# Side-chain substitutions in a nanobody designed against ClpS

The target was the ATP-dependent Clp protease adapter protein ClpS from Shinella.

Target sequence: MSNGDTVLTPKTTVKPKLERPRLYKVILVNDDYTPREFVVLVLKAVFGMSEETSHRVMLTAHKMGTSVVVVCARDIAETKAKEATDLAKEAGFPLLFQTEPEE

Starting nanobody, numbered sequentially along the chain: QVQLVESGGGLVQPGGSLRLSCAASGFTSDFLFMGWYRQAPGKQRELVARFFSNGETDYADSVKGRFTISGDNAKNTVYLQMNSLKPEDTAVYYCNAVPDNASLRVSELLYWGQGTQVTVSS

Folding the sequences together gives this model.
């Protein structure tokens, strides 16, 4: 098999066979130390949530222990979870955002 | 542009007192909280006290009963009254602030001052 017959000769047609990348959830983990208002600010600033959605996500984490923040590509999920967790750590709070595969 | 300006640091004898202040300028809104952290040489930065806009306060165990944080929400200013100072309190004290109605940009969510030295000298 040769790829060198002409400079402009079309190569083998490649159909996209790759499924969409495996998606990942970003999970907000509840804790008893981070102020609710700060959680809302992080959700708005890092994840672009509205005020209303941010409160709903925060209250779900409080009630259920965790809340799904967003579902996205792995690299984006990991980057935003780390960004949010690091911001909280810099502010002196143990607030944690994790990632896990969406199944 | 937001700036935090600390003042009131200095040299004091053990058992003495100092009052730190931190004024935020350039805020277009109130703060959610302001607070004080400190870092001694060779140690990690640690929380000292936080003052929330609702009047609630938060203290490290090592300073409870000796330090009092207070604030003037209208002036975006926080104060730290430090009494019964010990050599272990020697550190650079940093102010921080989180705005209440901040921009949605992460870089505008959390601000730090440049720090003020507190030295409790034997």
């Amino acid at each position: 098999m040769s790829n060198g017959d002409t400079v402009l000769t079309p190569k083998t047609t490649v159909k996209p066979k790759l499924e969409r990348p495996r998606l990942y959830k970003v999970i907000l983990v509840n804790d008893d130390y981070t102020p609710r208002e700060f959680v809302v600010l992080v959700l708005k600033a890092v994840f672009g949530m509205s005020e209303e959605t941010s409160h709903r996500v925060m209250l779900t984490a409080h009630k259920m222990g965790t809340s799904v923040v967003v579902v996205c590509a792995r690299d984006i999920a990991e980057t935003k979870a780390k960004e949010a967790t690091d911001l909280a750590k810099e502010a002196g709070f143990p607030l944690l955002f994790q990632t896990e595969p969406e199944e | 542009q937001v700036q935090l300006v600390e003042s009131g640091g200095g040299l004091v004898q053990p058992g003495g007192s100092l009052r730190l202040s931190c004024a935020a300028s350039g805020f277009t809104s109130d703060f959610l909280f302001m607070g004080w952290y400190r870092q001694a040489p060779g140690k990690q930065r640690e929380l000292v006290a936080r003052f929330f806009s609702n009047g609630e306060t938060d203290y490290a165990d090592s300073v409870k009963g000796r330090f009092t944080i207070s604030g003037d929400n209208a002036k975006n200013t926080v104060y730290l009254q430090m009494n019964s100072l010990k050599p272990e309190d020697t550190a650079v004290y940093y102010c921080n602030a989180v705005p209440d109605n901040a921009s949605l940009r992460v870089s505008e969510l959390l601000y730090w001052g440049q720090g003020t030295q507190v030295t409790v000298s034997s």

All structures and binding effects described here were predicted by computation, not measured.

## 1. L104→W and V106→L

The paired CDR3 substitutions L104→W and V106→L ranked worse than the starting design, which remained the incumbent. The nanobody's L104 had rested against target K44, and V106 against target A45, V46 and L87. The variant could not be placed reliably, perhaps because one or both larger side chains crowded these helical surfaces.

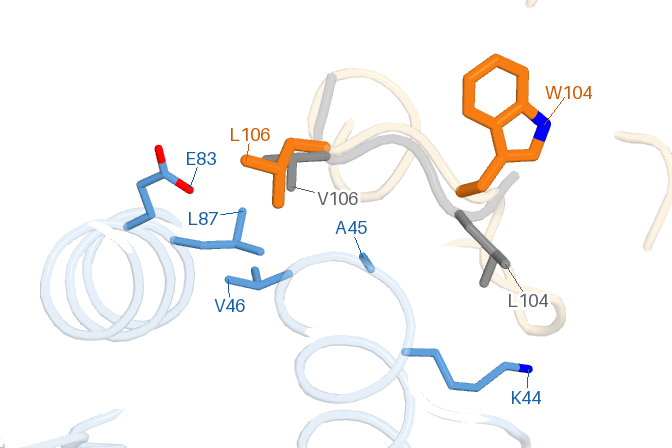
L104→W and V106→L near target K44, A45, V46 and L87, with old side chains gray, new ones orange and target residues blue. In every panel, a dashed line is a polar contact in that particular model; only those that persist from model to model count as bonds in the text.

## 2. V106→I

On its own, V106→I gave a predicted loss and was discarded. Valine's contacts with target A45, V46 and L87 gave way to an uncertain binding mode. Isoleucine adds just one carbon, suggesting that this site had little spare room.

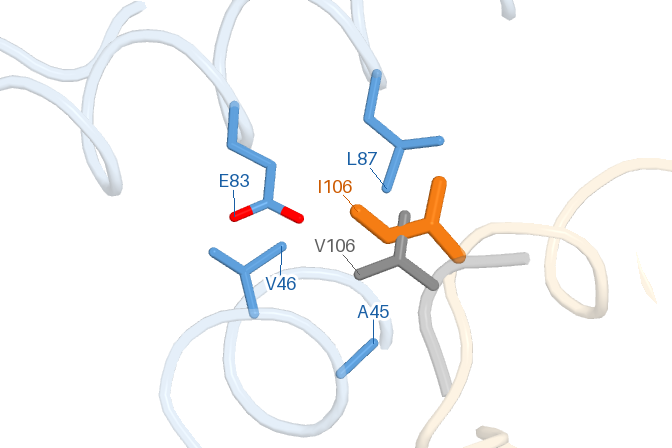
V106→I beside target A45, V46, E83 and L87.

## 3. D100→N

With D100→N in CDR3, predicted binding was essentially unchanged, and the incumbent was kept. Both side chains only grazed target L41, so the negative charge apparently mattered little here.

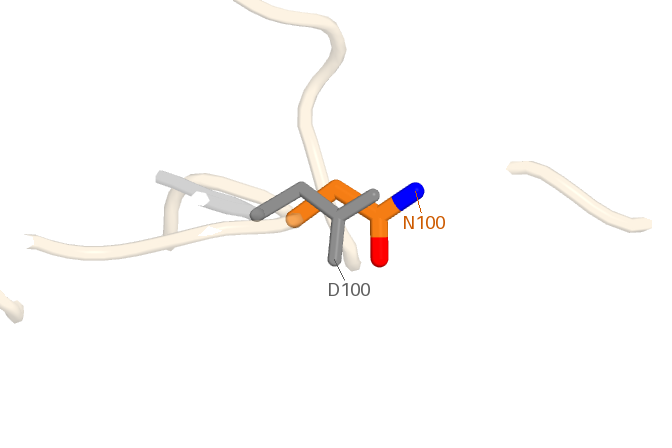
D100→N, with no target residue close enough to be drawn.

## 4. L32→V and L109→Y

Combining L32→V in CDR1 with L109→Y in CDR3 reduced predicted binding, and neither was retained. L32 had lain against target E37, F38 and L41, and L109 against target L41 and L87. No dependable complex emerged. Valine may have been too short, or tyrosine too bulky and polar for a place between leucines.

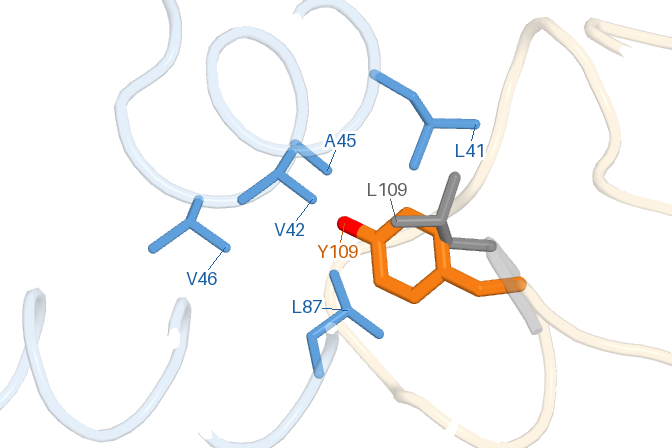
L109→Y near target L41, A45, V46 and L87.

## 5. V98→I and L104→Y

The CDR3 variant carrying V98→I and L104→Y ranked worse and was set aside. V98 had touched target F38, and L104 target K44, but the variant's placement was uncertain. Both substitutions added bulk, and either could have disturbed the fit.

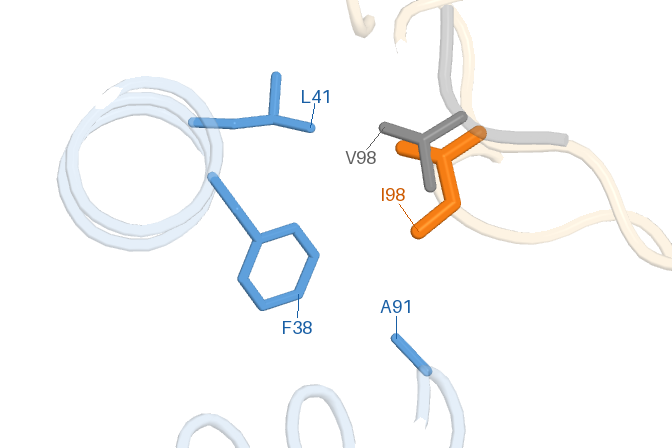
V98→I near target F38, L41 and A91.

## 6. R105→P

R105→P in CDR3 produced a large predicted gain and became the incumbent. Neither arginine nor proline held a lasting contact with the target, so the effect was probably indirect: proline restricts the backbone and may have favored a suitable loop shape.

Nearby, the nanobody's A102 settled against target K44 and A45, while V106 left target A45 and V46. The gain came even though framework Y37 lost its packing against target G92 and the nanobody's E56 approached the similarly charged target E37.

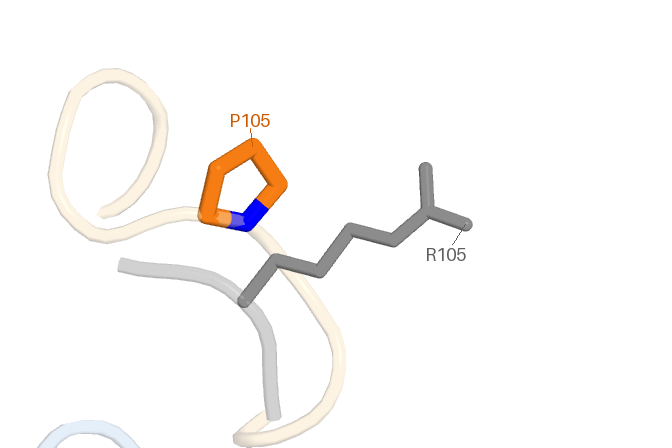
R105→P, with no target residue near enough to be shown.

## 7. F33→L and P99→L

Predicted binding improved with F33→L in CDR1 and P99→L in CDR3, and both were carried forward. F33 had reached target F38 and F93, whereas leucine reached only F93. Position 99 stayed at the fringe of target L41, and the nanobody's L109 lost contact with target L87. These contacts did not explain the gain.

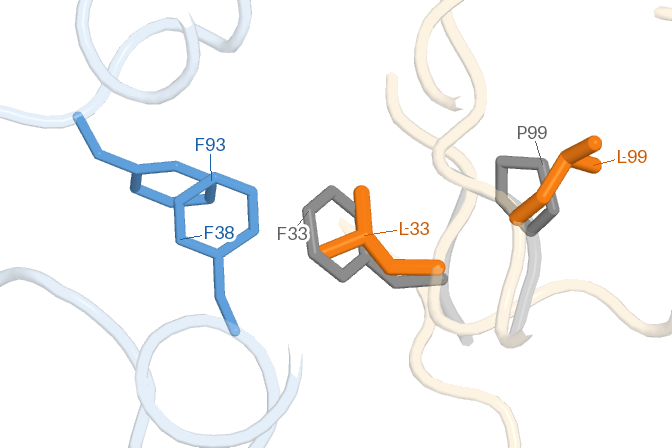
F33→L and P99→L, with target F38 and F93.

## 8. L32→R

The single substitution L32→R ranked far worse, leaving the incumbent in place. Leucine had covered target E37, F38 and L41; with arginine, no reliable arrangement was found. Although E37 offered an opposite charge, its neighbors are hydrophobic, and the patch appeared to need nonpolar packing more than a salt bridge.

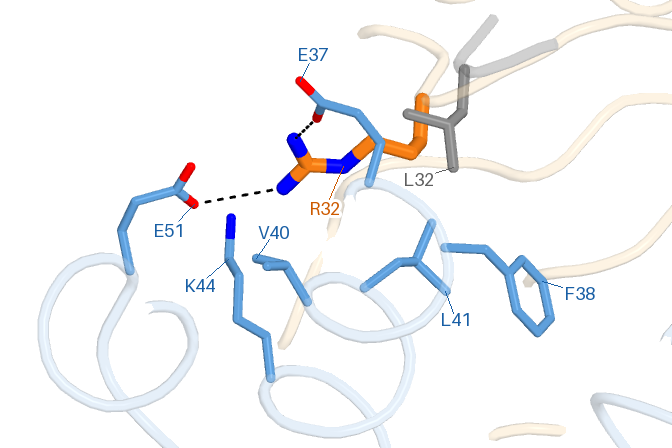
L32→R near target E37, F38 and L41.

## 9. L32→R and F52→R

Pairing L32→R with F52→R in CDR2 caused a large predicted loss, and the pair was dropped. Besides the leucine, this removed the ring that had rested on target P35, and the binding mode was again unresolved. Since L32→R alone had been very damaging, little could be learned about position 52.

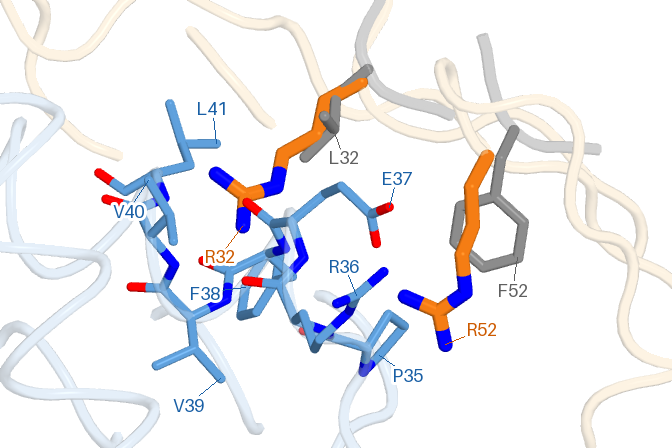
L32→R and F52→R, laid onto the incumbent's pose near target P35, E37, F38 and L41.

## 10. L32→F and N101→D

L32→F, together with N101→D in CDR3, strengthened predicted binding and gave a new incumbent. Phenylalanine kept the contacts with target E37 and F38 but gave up L41, while position 101 still only brushed target L41.

Elsewhere, the nanobody's R50 gained a hydrogen bond to the backbone of target A91, F52 met target F93, and V106 regained target V46, although V98 left target F38. Aromatic packing against F38 could have helped, but neither substitution was tested alone.

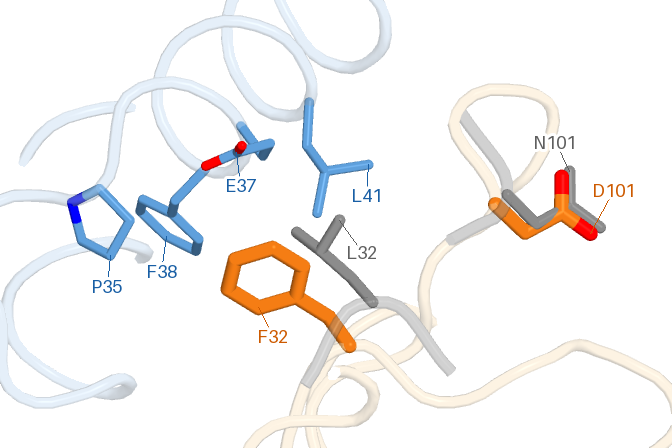
L32→F and N101→D, with target P35, E37, F38 and L41.

## 11. L33→Y and L110→I

A predicted gain followed L33→Y and the CDR3 substitution L110→I, and both entered the incumbent. Tyrosine preserved leucine's contact with target F93, added packing against target A91 and formed a hydrogen bond to its backbone. A ring bearing a hydroxyl plausibly suited this meeting of nonpolar surface and accessible backbone. I110 covered target L87, E90 and A91, just as leucine had.

The nanobody's F32 also extended to target P35 and F93, and V98 reached target A91, while F52 left target P35 and V106 left target V46. Tyrosine offered the more visible explanation, though its share was not isolated.

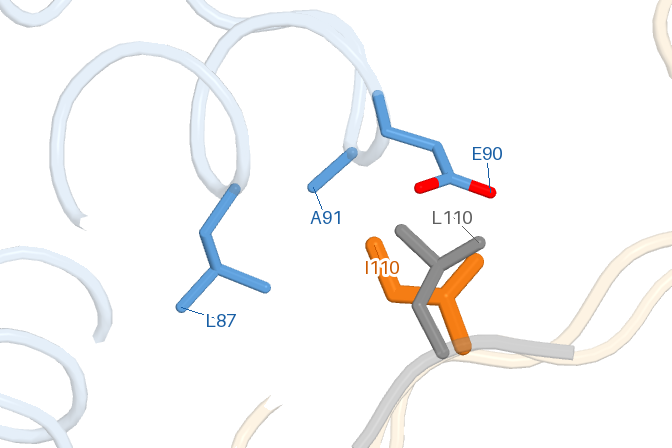
L110→I beside target L87, E90 and A91.

## 12. D101→Y and A102→L

Predicted binding was much weaker with D101→Y and A102→L, so the incumbent stood. Y101 reached target A45, where aspartate had only skimmed target L41, but L102 lost alanine's hold on target K44 and A45. The nanobody's R50 also lost its hydrogen bond to target A91.

New contacts from F32, F52 and V106, to target L41, P35 and A45 respectively, did not compensate. The larger side chains may have displaced a loop that had fitted closely against the helix.

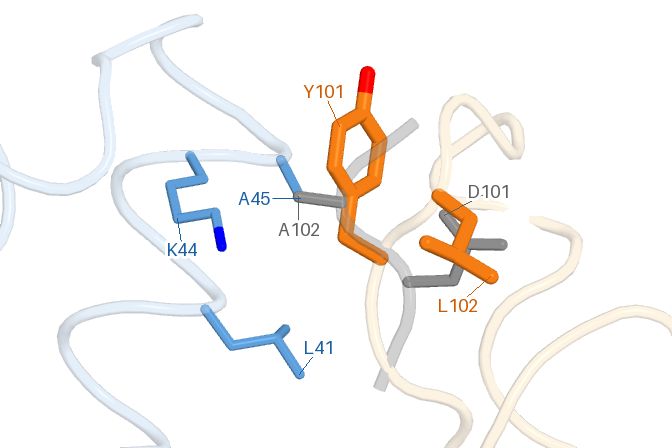
D101→Y and A102→L near target L41, K44 and A45.

## 13. F32→S and Y33→T

The CDR1 substitutions F32→S and Y33→T ranked far worse and were rejected. F32 had spanned target P35, E37, F38 and F93, while Y33 had packed against target A91 and F93 and bonded to the A91 backbone. The variant had no well-defined placement, probably because small polar side chains could not replace the rings' reach and surface.

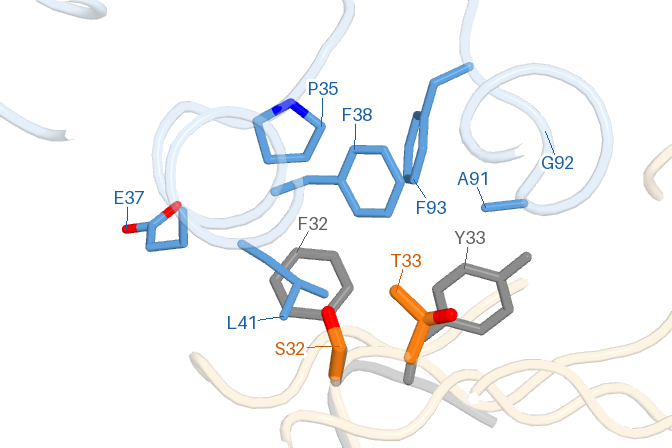
F32→S and Y33→T, laid onto the incumbent's pose near target P35, F38, A91 and F93.

## 14. F32→I and I110→L

F32→I with the reversion I110→L reduced predicted binding, and the incumbent was retained. I32 touched target E37, F38 and L41 but missed P35 and F93. L110 kept target E90 and A91 but lost L87.

The nanobody's L109 also shifted from target L87 to L41, while F52 regained target P35 and V98 regained target F38. Poorer coverage of F93 or L87 may have outweighed the recovered contacts.

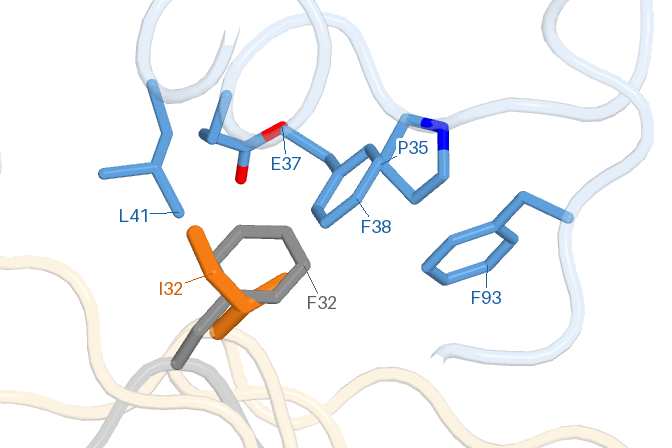
F32→I among target P35, E37, F38, L41 and F93.

## 15. D101→A and L109→Y

A large predicted loss accompanied D101→A and L109→Y, and neither was kept. D101 had been marginal to target L41, whereas L109 had packed against target L87. As in round 4, a variant containing Y109 could not be positioned with confidence, pointing to a poor fit for the ring without clearing the alanine.

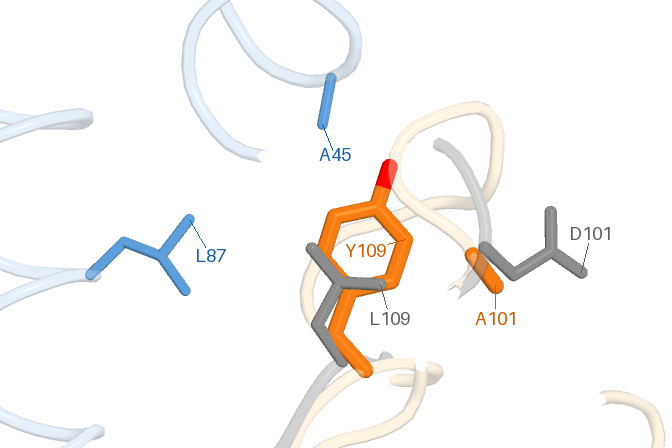
D101→A and L109→Y, laid onto the incumbent's pose near target A45 and L87.

## 16. D101→V and V106→I

With D101→V and V106→I, the design ranked far worse and was abandoned. Position 101 remained peripheral to target L41, and I106 added target V46 to valine's contacts with E83 and L87. The contacts gave no evident reason for the loss. Isoleucine had already fared poorly alone in round 2, though removing aspartate might also have altered the loop.

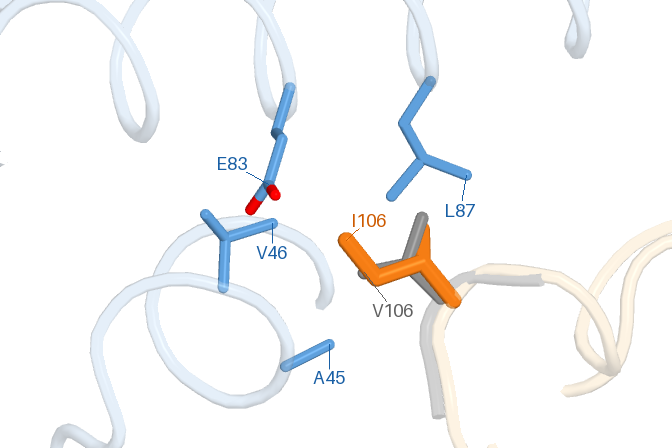
V106→I next to target A45, V46, E83 and L87.

## 17. V98→E and I110→V

V98→E and I110→V sharply reduced predicted binding and were not adopted. V98 had rested on target A91, and I110 on target L87, E90 and A91; the variant yielded no trustworthy arrangement. Glutamate may have brought an uncompensated charge onto nonpolar surface, while valine offered less to pack with.

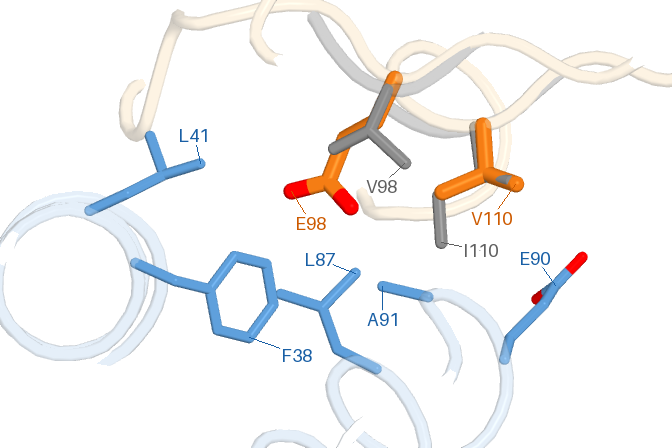
V98→E and I110→V, laid onto the incumbent's pose near target F38, L87, E90 and A91.

## 18. D101→E and L109→Y

Predicted binding was far weaker for D101→E with L109→Y, and the incumbent stayed. Glutamate preserved the charge at the edge of target L41, while tyrosine replaced the leucine lying on target L87. The placement was again uncertain. Losses with three different partner substitutions made Y109 a likely cause, although it was never tried alone.

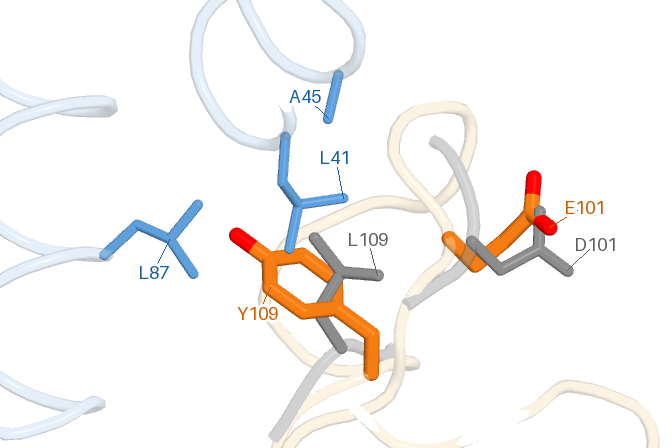
D101→E and L109→Y, laid onto the incumbent's pose near target L41, A45 and L87.

## 19. F32→H and R50→T

F32→H with R50→T in CDR2 gave a large predicted loss and was discarded. F32 had covered target P35, E37, F38 and F93, while R50 had lain against target F93 and formed hydrogen bonds to the backbones of A91 and G92. No convincing complex was obtained. Histidine is more polar than phenylalanine, and threonine was probably too short to replace arginine's bonds.

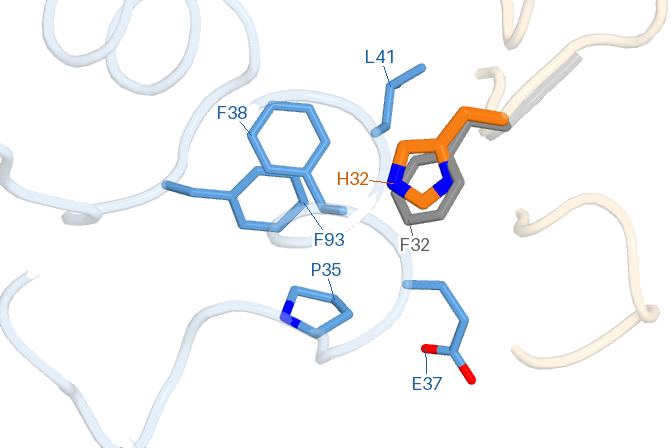
F32→H, laid onto the incumbent's pose near target P35, E37, F38 and F93.

## The final design and the target's preferences

The best design was the incumbent from round 11, which carried L32→F, F33→Y, P99→L, N101→D, R105→P and L110→I. It ranked far better than the starting nanobody, and its interface was predicted with confidence.

Final sequence: QVQLVESGGGLVQPGGSLRLSCAASGFTSDFFYMGWYRQAPGKQRELVARFFSNGETDYADSVKGRFTISGDNAKNTVYLQMNSLKPEDTAVYYCNAVLDDASLPVSELIYWGQGTQVTVSS

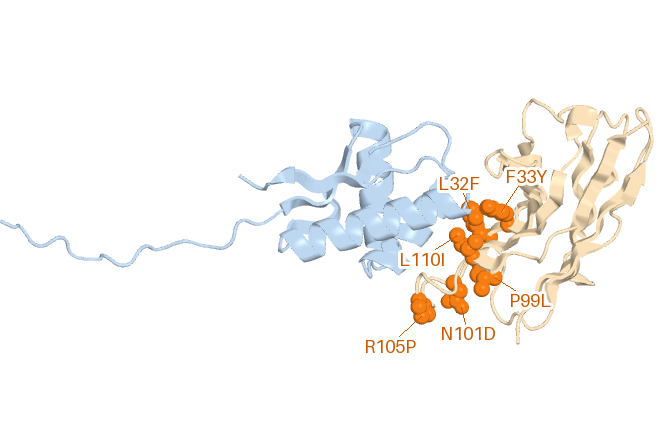
The final complex, with the target pale blue, the nanobody pale orange and side chains that differ from the start shown as orange spheres.

The predictions favored a hydrophobic aromatic at nanobody position 32, covering target P35, E37, F38 and F93, with Y33 and F52 also meeting F93. The backbone of target A91 called for hydrogen-bonding partners, supplied by the nanobody's Y33, Y37 and R50. R50 also bonded to target G92, and framework W112 to target E90.

Along the target's helices, the predictions favored modest aliphatic side chains from CDR3: V98 on A91, A102 on K44 and A45, V106 on E83 and L87, L109 on L87, and I110 on L87, E90 and A91. Proline at nanobody position 105 gave the only gain traceable to a single substitution, probably through loop shape.

The clearest choices to avoid were arginine at position 32 and isoleucine at 106, each of which lowered predicted binding alone. Paired substitutions argued less directly against small or polar residues at 32, extra bulk at 102, 104 or 109, charge at 98, and replacing Y33, R50 or D101. Added contacts did not in themselves ensure a predicted gain.